The target is a DNA-binding helix-turn-helix (HTH) domain-containing protein from Acinetobacter, or one domain of it: MLTGVILTERNIEDAINKGEVKSLIHHLENVVVQKALIKTRGNISQAAKLVNMNRGTVRNILKRAEG

The starting binder is a nanobody of 122 residues: QLQLVESGGGLVQPGGSLRLSCEASGFNIEYTAMGWYRQAPGKQRELVAFIIGSFNIQYADSVKGRFTISRDNAKNTVYLQMNSLRPEDTAIYYCATDLLRFSGSGDAFAYWGKGTPVTVSS

Modelled complex:
């Protein structure tokens, strides 16, 4: 597991300038959903509630990460 | 299935160079953090470098200026260019991603490749 990853204002500006905003957003969604699943021991419904997302949205984020 | 396959390791003299490759399958590296860890005998596995997109790249202090991480999204591959190699860089190098696998019981597991050994010795 990669640890110590920090998102800085410079990282955001670089993503904008390089046309990589979708990559930035998708990565953050993956991180948030995965951390919520860890906290809820894999319970998607509880993870969705924890992050204030629709359960379907959480499932779509997880499915997207698999390719 | 998600897989990470490292290659490019070998025996090299101090001051030499090697380029490691990590081919990923089963997921798109563009949207994940990818990185390299290394583990020397008798030591803990340590982070060497990571890359997210082309906008967030970080290195361990011990390799800054000598190692360069990069990626090729079309080949779904991450690279580690290692220059000015030293005996203390001797280790097994592992590719990593921040994606996790969740079991049916909800346990989270990291993905690791087999690693590629690097020996820096005269």
């Amino acid at each position: 597991m990669l640890t110590g990853v920090i998102l800085t204002e410079r990282n955001i500006e670089d993503a904008i300038n390089k046309g990589e905003v979708k990559s930035l957003i998708h990565h953050l969604e993956n991180v948030v959903v995965q951390k919520a699943l860890i906290k809820t021991r894999g319970n998607i419904s509880q993870a969705a509630k924890l992050v204030n997302m629709n359960r379907g949205t959480v499932r779509n984020i997880l499915k997207r990460a698999e390719g | 299935q998600l897989q990470l396959v490292e290659s490019g390791g070998g025996l090299v003299q101090p001051g030499g160079s090697l380029r490691l490759s990590c081919e990923a399958s089963g997921f798109n590296i563009e949207y994940t953090a990818m990185g390299w860890y290394r583990q020397a005998p008798g030591k803990q596995r340590e982070l060497v470098a990571f890359i997210i997109g082309s906008f967030n790249i970080q290195y361990a202090d011990s390799v800054k200026g000598r190692f360069t991480i990069s990626r090729d999204n079309a080949k779904n591959t991450v690279y580690l260019q290692m220059n000015s190699l030293r005996p203390e860089d001797t280790a097994i190098y592992y590719c990593a991603t921040d994606l996790l696998r969740f079991s049916g019981s909800g346990d989270a597991f990291a993905y690791w490749g087999k690693g590629t050994p690097v020996t820096v010795s005269s």

Both chains are numbered sequentially, without an antibody numbering scheme. The site spans the target's helices and the loops at both ends of its chain. The binder's first complementarity-determining region, CDR1, meets target S23, H26, N30 and E66. CDR2 covers a partly polar, partly hydrophobic patch that includes target N11, D14, E20, L24 and H27, while CDR3 reaches target Q34, L37 and I38.

All structures and binding changes here are computed predictions, not experimental observations. Each mutant is made from the incumbent, the best design so far.

## Mutant 1: L100D

Binder L100, in CDR3, rests against target M1, Q34 and I38, and its backbone hydrogen-bonds to Q34. L100D is predicted to weaken binding greatly, and no reliable complex emerges. Aspartate is shorter than leucine and charged, so it probably gives up packing and is costly to shield from water.

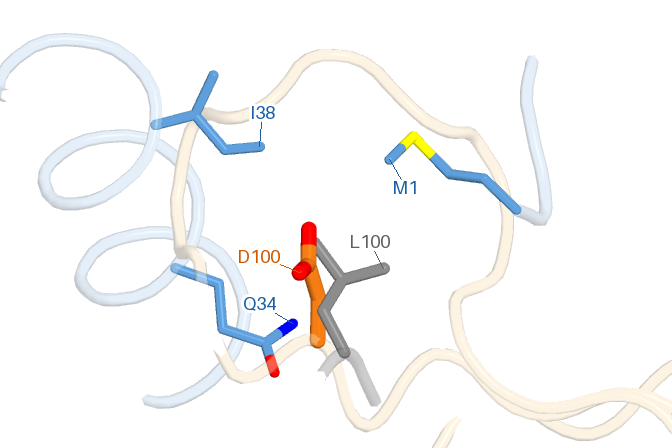
L100D with target M1, Q34 and I38; close-ups show the old side chain in gray, the new one in orange and target residues in blue. Dashes in these pictures mark polar contacts in a single prediction; some don't hold up in repeat predictions, and the text doesn't count them.

## Mutant 2: N56F

In CDR2, binder N56 hydrogen-bonds to target N11 and the backbone of target I6. Compared with the incumbent, N56F is predicted to reduce affinity. The ring contacts target V5, L7 and N11, but this packing apparently does not repay its bulk and the lost hydrogen bonds. The starting design stays.

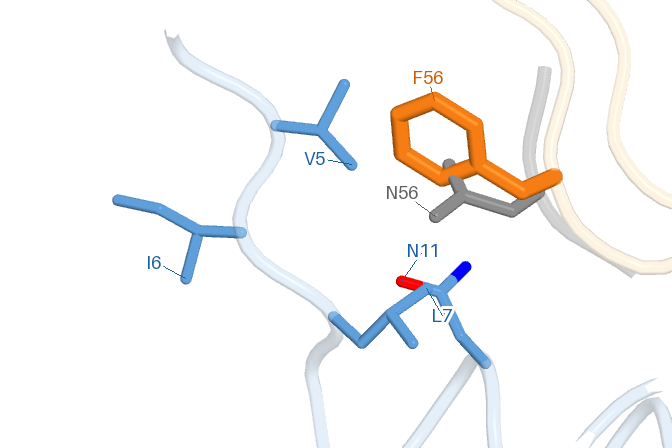
N56F with target V5, I6, L7 and N11.

## Mutant 3: G26S and F55I

Binder G26, in CDR1, grazes target E66 and G67. Binder F55, in CDR2, lies across target N11, D14, A15, E20, S23 and L24, with a backbone hydrogen bond to N11. The thing to know about G26S with F55I is that the pair strengthens the modelled interaction. Both mutations enter the incumbent.

I55 sits against target D14 and K18, and its backbone bonds to target E20, while S26 remains peripheral. Elsewhere, binder F27 and N28 gain contacts with target A65, and binder Y31 with target R64. Binder E30 and Y31 release target S23, and binder Y37 loses its bond to target M1. The nanobody seems to settle toward the target's C-terminal end, though neither mutation can be credited alone.

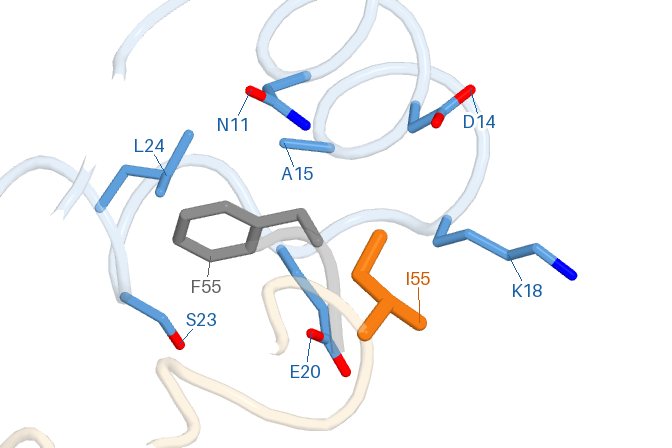
F55I with target N11, D14, A15, K18, E20, S23 and L24.

## Mutant 4: I52F and A108F

Binder I52, in CDR2, nestles among target V5, S23, L24 and H27, and binder A108, in CDR3, touches target I38. Computationally, the binder carrying I52F and A108F binds far less favorably than the incumbent and cannot be placed with confidence. Either ring could crowd a surface that is already filled.

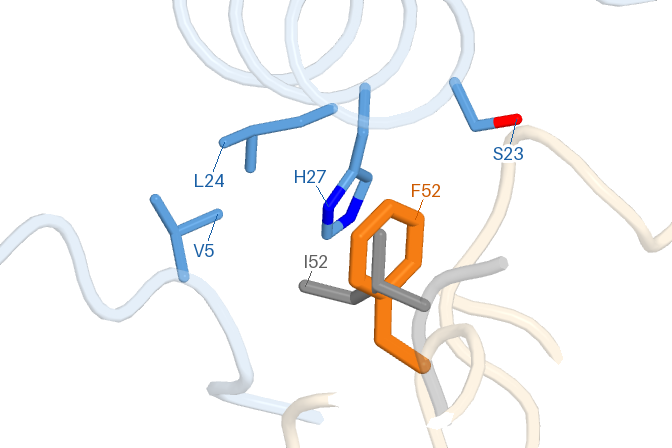
I52F with target V5, S23, L24 and H27.

## Mutant 5: N28Y

Binder N28, in CDR1, shares a backbone-to-backbone hydrogen bond with target A65. N28Y sharply weakens predicted binding and leaves the docking uncertain. The contacts do not explain this, since tyrosine has the same backbone groups; an altered loop shape is one possibility.

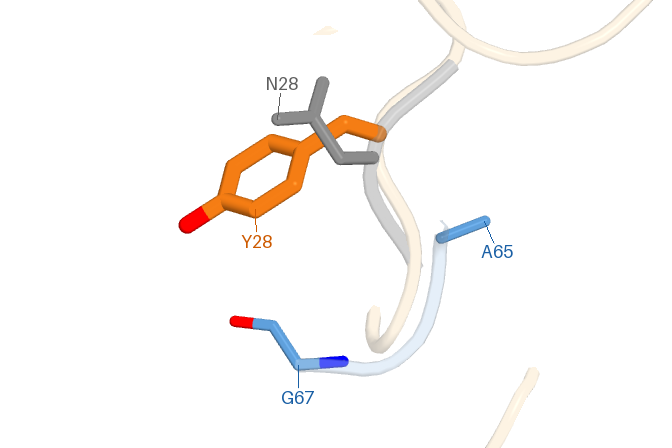
N28Y with target A65 and G67.

## Mutant 6: G53Y

Binder G53, in CDR2, lightly brushes target E20 and S23. Relative to the incumbent, G53Y is expected to lower affinity greatly.

Tyrosine lies against target S23, L24 and H27. Binder E30 and Y31 return to target S23, and binder Y37 meets target M1, but CDR1 loses the contacts with target R64 and A65 gained in mutant 3. The ring probably makes room for itself by displacing the binder, so a local gain costs contacts elsewhere.

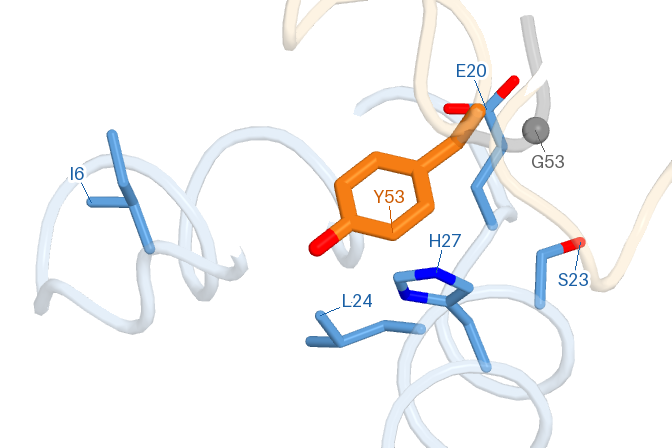
G53Y with target I6, E20, S23, L24 and H27.

## Mutant 7: T97V and L100Q

In CDR3, binder T97 just reaches target L2, while L100 contacts target M1 and Q34. Together, T97V and L100Q make the predicted interaction much weaker, with no dependable structure. A polar replacement for leucine may be the trouble, as with L100D, but the effect of T97V cannot be separated.

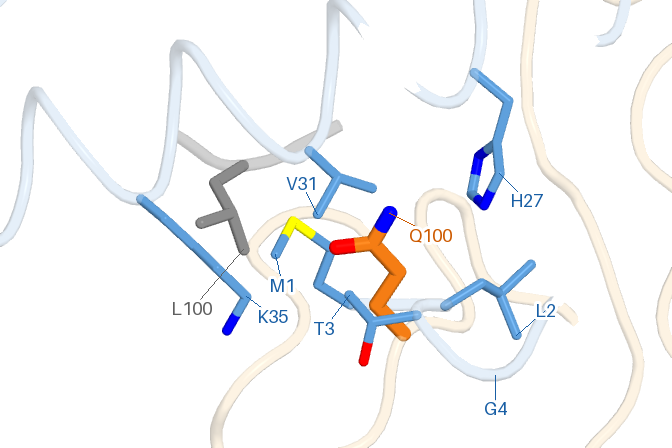
L100Q with target M1, L2, H27, V31 and K35.

## Mutant 8: G106D

Binder G106, in CDR3, skims target R41 and G42. With G106D, computed binding is far poorer than the incumbent's, and the binder's position is unresolved. Aspartate might in principle pair with that arginine, but the loop may depend on glycine's small size or backbone freedom.

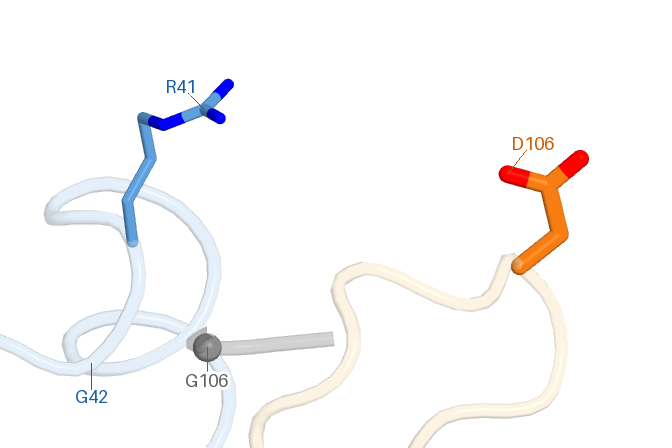
G106D with target R41 and G42.

## Mutant 9: S26K

Binder S26 sits at the fringe of target A65, E66 and G67. S26K weakens modelled binding by a wide margin.

K26 makes a main-chain hydrogen bond with target G67. However, binder F27, N28 and Y31 lose their hold on target A65 and R64, while binder E30 and Y31 return to target S23. G53Y shows the same exchange, which suggests that CDR1 is better placed against the target's C-terminal end.

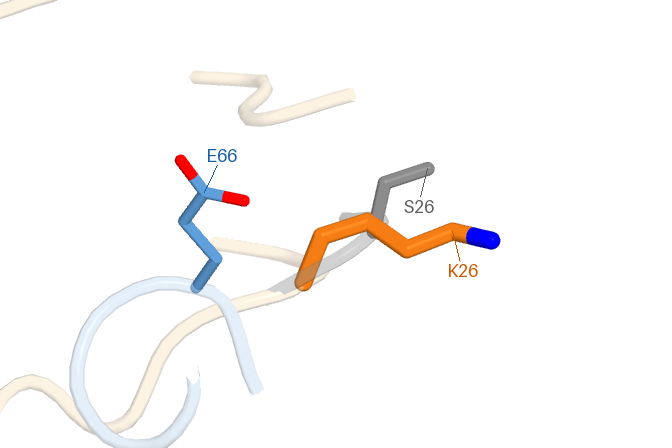
S26K with target E66.

## Mutant 10: N56Y

In the incumbent, still mutant 3, binder N56 has only glancing contact with target V5, N11 and L24. N56Y is predicted to reduce affinity steeply, and no trustworthy binding mode appears. Together with N56F, this suggests that an aromatic ring fits poorly here.

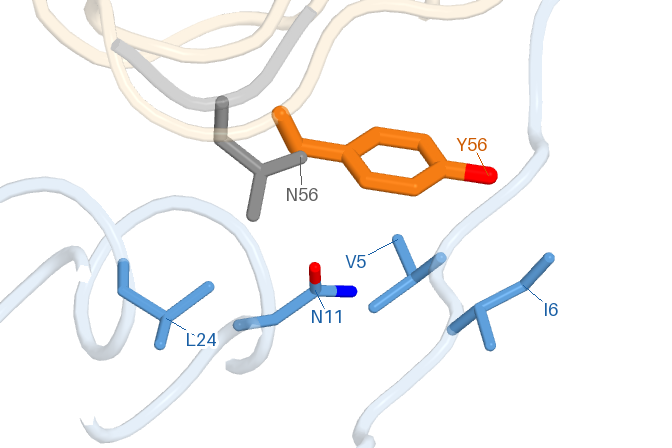
N56Y with target V5, I6, N11 and L24.

## Mutant 11: G106A

G106A adds just a methyl group where the binder passes close to target R41 and G42. Its predicted effect is a much weaker interaction, without a well-defined complex. Because neutral alanine shares aspartate's fate, the loss of glycine is a likelier cause than charge.

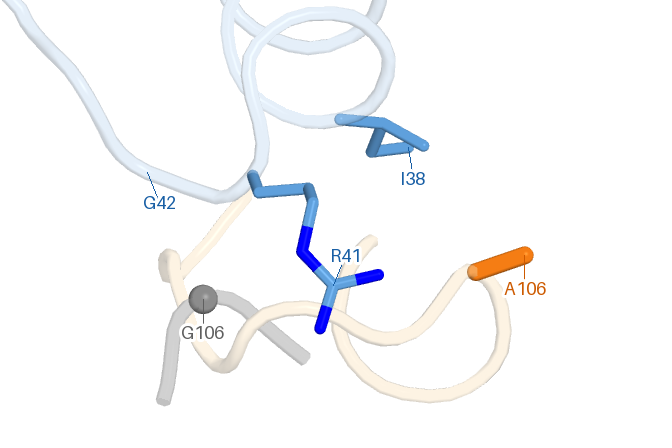
G106A with target I38, R41 and G42.

## Mutant 12: S26T and L99H

Binder S26 borders target A65, E66 and G67, and binder L99, in CDR3, grazes target N30, Q34 and A65. In the calculation, the binder with S26T and L99H binds much less well than the incumbent and has no settled orientation. Such light contacts offer no clear explanation, and either mutation could be responsible.

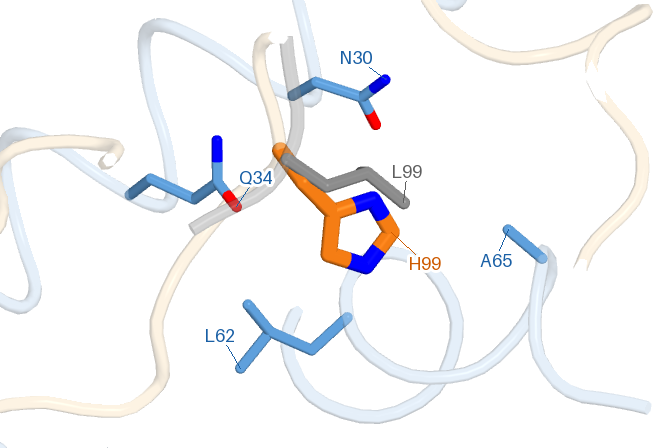
L99H with target N30, Q34, L62 and A65.

## Mutant 13: I52V and L99G

I52V trims the binder side chain lying among target V5, S23, L24 and H27, and L99G removes the one near target N30, Q34 and A65. The pair severely weakens predicted binding, leaving the interface undetermined. Valine may leave a gap, or glycine may loosen CDR3.

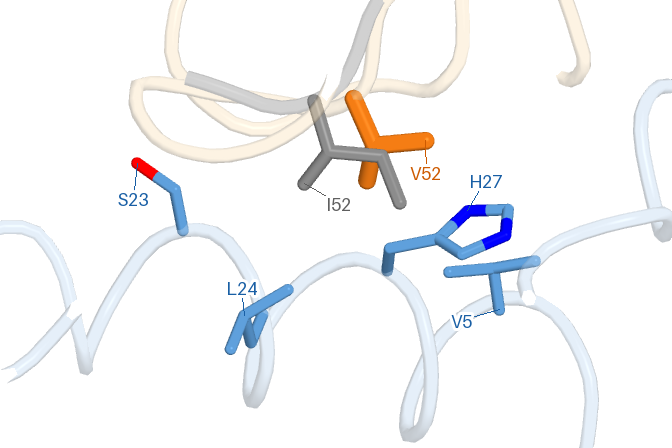
I52V with target V5, S23, L24 and H27.

## Mutant 14: S26F and N56Y

Binder S26 lies loosely beside target A65 to G67, and binder N56 beside target V5, N11 and L24. Against the incumbent, S26F with N56Y is expected to cut affinity heavily, and no credible arrangement results. N56Y alone already carries a large predicted penalty, so this shows only that S26F does not rescue it.

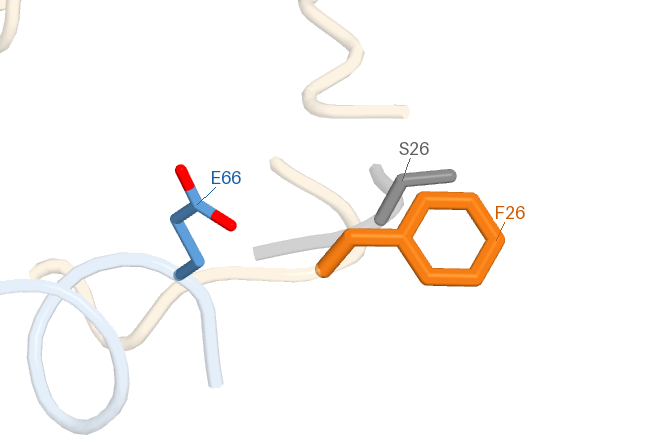
S26F with target E66.

## Mutant 15: L99R and L100A

Binder L99 brushes target N30, Q34 and A65, while its neighbor L100 leans on target M1 and Q34. L99R with L100A leaves the modelled interaction far weaker and its geometry in doubt. Lost leucine packing is a plausible cause, as is the long, charged arginine.

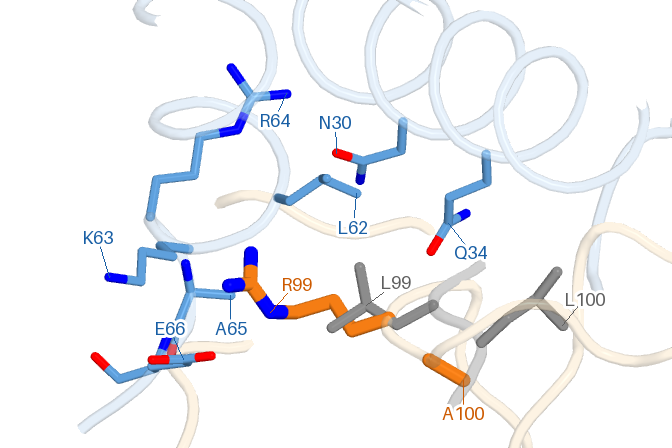
L99R and L100A with target N30, Q34 and L62 through E66.

## Mutant 16: N56I

N56I puts a branched hydrocarbon in place of the binder amide that skirts target V5, N11 and L24. Computationally, this mutant binds more favorably than the incumbent and replaces it, carrying G26S and F55I forward as well.

I56 now presses against target N11 and L24. Binder F50 and I52 both gain contact with target I6, and I52 leaves target V5. Isoleucine probably fills space that asparagine uses poorly, without the bulk of a ring. The starting design's N56 hydrogen bonds are already absent in mutant 3, so there may be little left to lose.

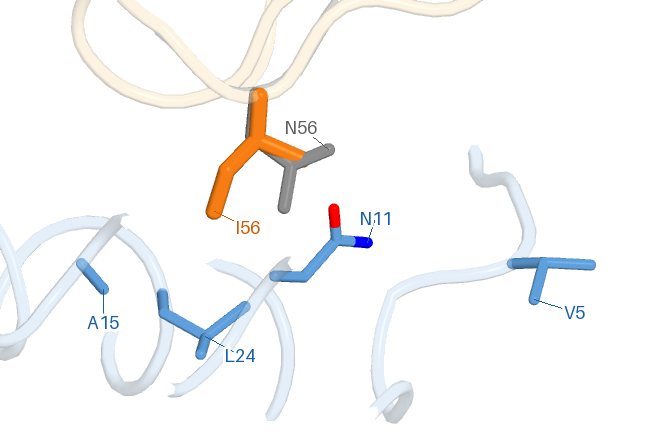
N56I with target V5, N11, A15 and L24.

## Mutant 17: I55F and L100G

In the new incumbent, binder I55 contacts target D14 and K18, and binder L100 contacts target M1 and Q34. I55F with L100G greatly weakens predicted binding and gives no reliable placement. Stripping away the leucine side chain could account for this, so the cost of restoring F55 remains unknown.

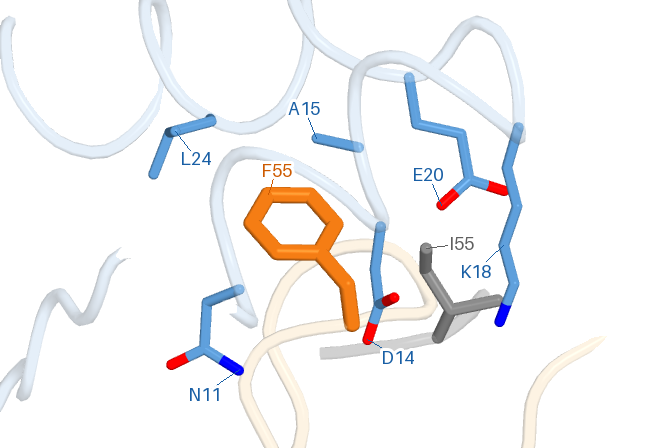
I55F with target N11, D14, A15, K18, E20 and L24.

## Mutant 18: I56F

Binder I56 rests on target N11 and L24. Compared with the incumbent, I56F is predicted to reduce affinity sharply. The ring keeps both partners and adds target A15, but binder F50 and I52 lose target I6, and I52 returns to target V5. Shape seems to matter beyond hydrophobicity, with the larger side chain disturbing its neighbors' fit.

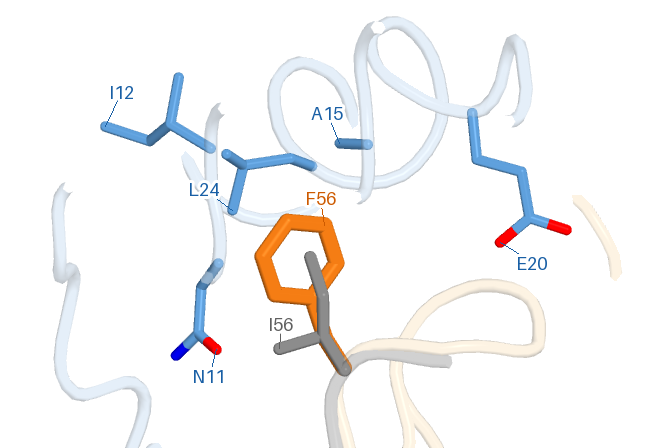
I56F with target N11, I12, A15, E20 and L24.

## Mutant 19: G35D and G106A

Binder G35, in CDR1, makes marginal contact with target L2, as binder G106 does with target R41 and G42. G35D with G106A makes the computed interaction much weaker and the complex uncertain. G106A, unfavorable alone in mutant 11, may be sufficient, though a charge near the target's leucine could add to the cost.

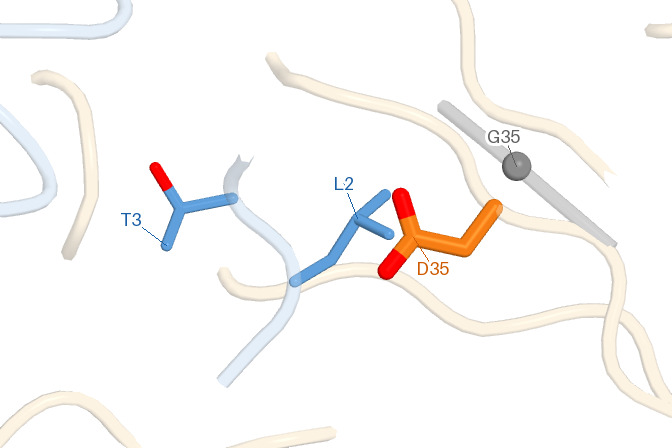
G35D with target L2 and T3.

## What the target wants

The best design is mutant 16, which carries G26S, F55I and N56I. Its interface is modelled with confidence, and it is predicted to bind far better than the starting nanobody.

Its sequence is: QLQLVESGGGLVQPGGSLRLSCEASSFNIEYTAMGWYRQAPGKQRELVAFIIGSIIIQYADSVKGRFTISRDNAKNTVYLQMNSLRPEDTAIYYCATDLLRFSGSGDAFAYWGKGTPVTVSS

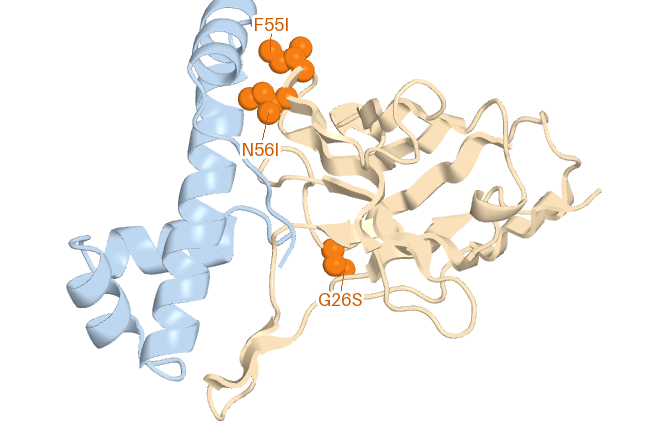
The final complex, with the target in pale blue, the binder in pale orange and the side chains that differ from the start as orange spheres.

The predictions favor compact, branched hydrophobic side chains in CDR2. Binder I52 fits against target I6, S23, L24 and H27, binder I56 against target N11 and L24, and binder I55 against target D14 and K18, although the benefit of I55 is seen only together with S26. In CDR1, they favor keeping binder F27, N28 and Y31 against target R64 and A65, with a small serine at binder position 26, whose backbone bonds to target G67 in the final model.

In CDR3, they favor leucine at position 100, against target M1 and Q34, and glycine at 106. Other parts of the modelled interface go untested by mutation. Binder F50 covers the target's N-terminal loop, and binder F102 covers target Q34, L37 and I38. Hydrogen bonds join binder D98 to target H27 and N30, binder S54 to target E20, and binder Q58 to the backbone of target V5.

The predictions argue against aromatic rings at binder position 56, tyrosine at 28 or 53, lysine at 26, aspartate at 100 and even alanine at 106. Changes at 35, 52, 97, 99 and 108 fare poorly too, but are tested only in pairs. A light contact does not mean that a position is free to change, and the predictions favor added packing only where the surrounding interface keeps its fit.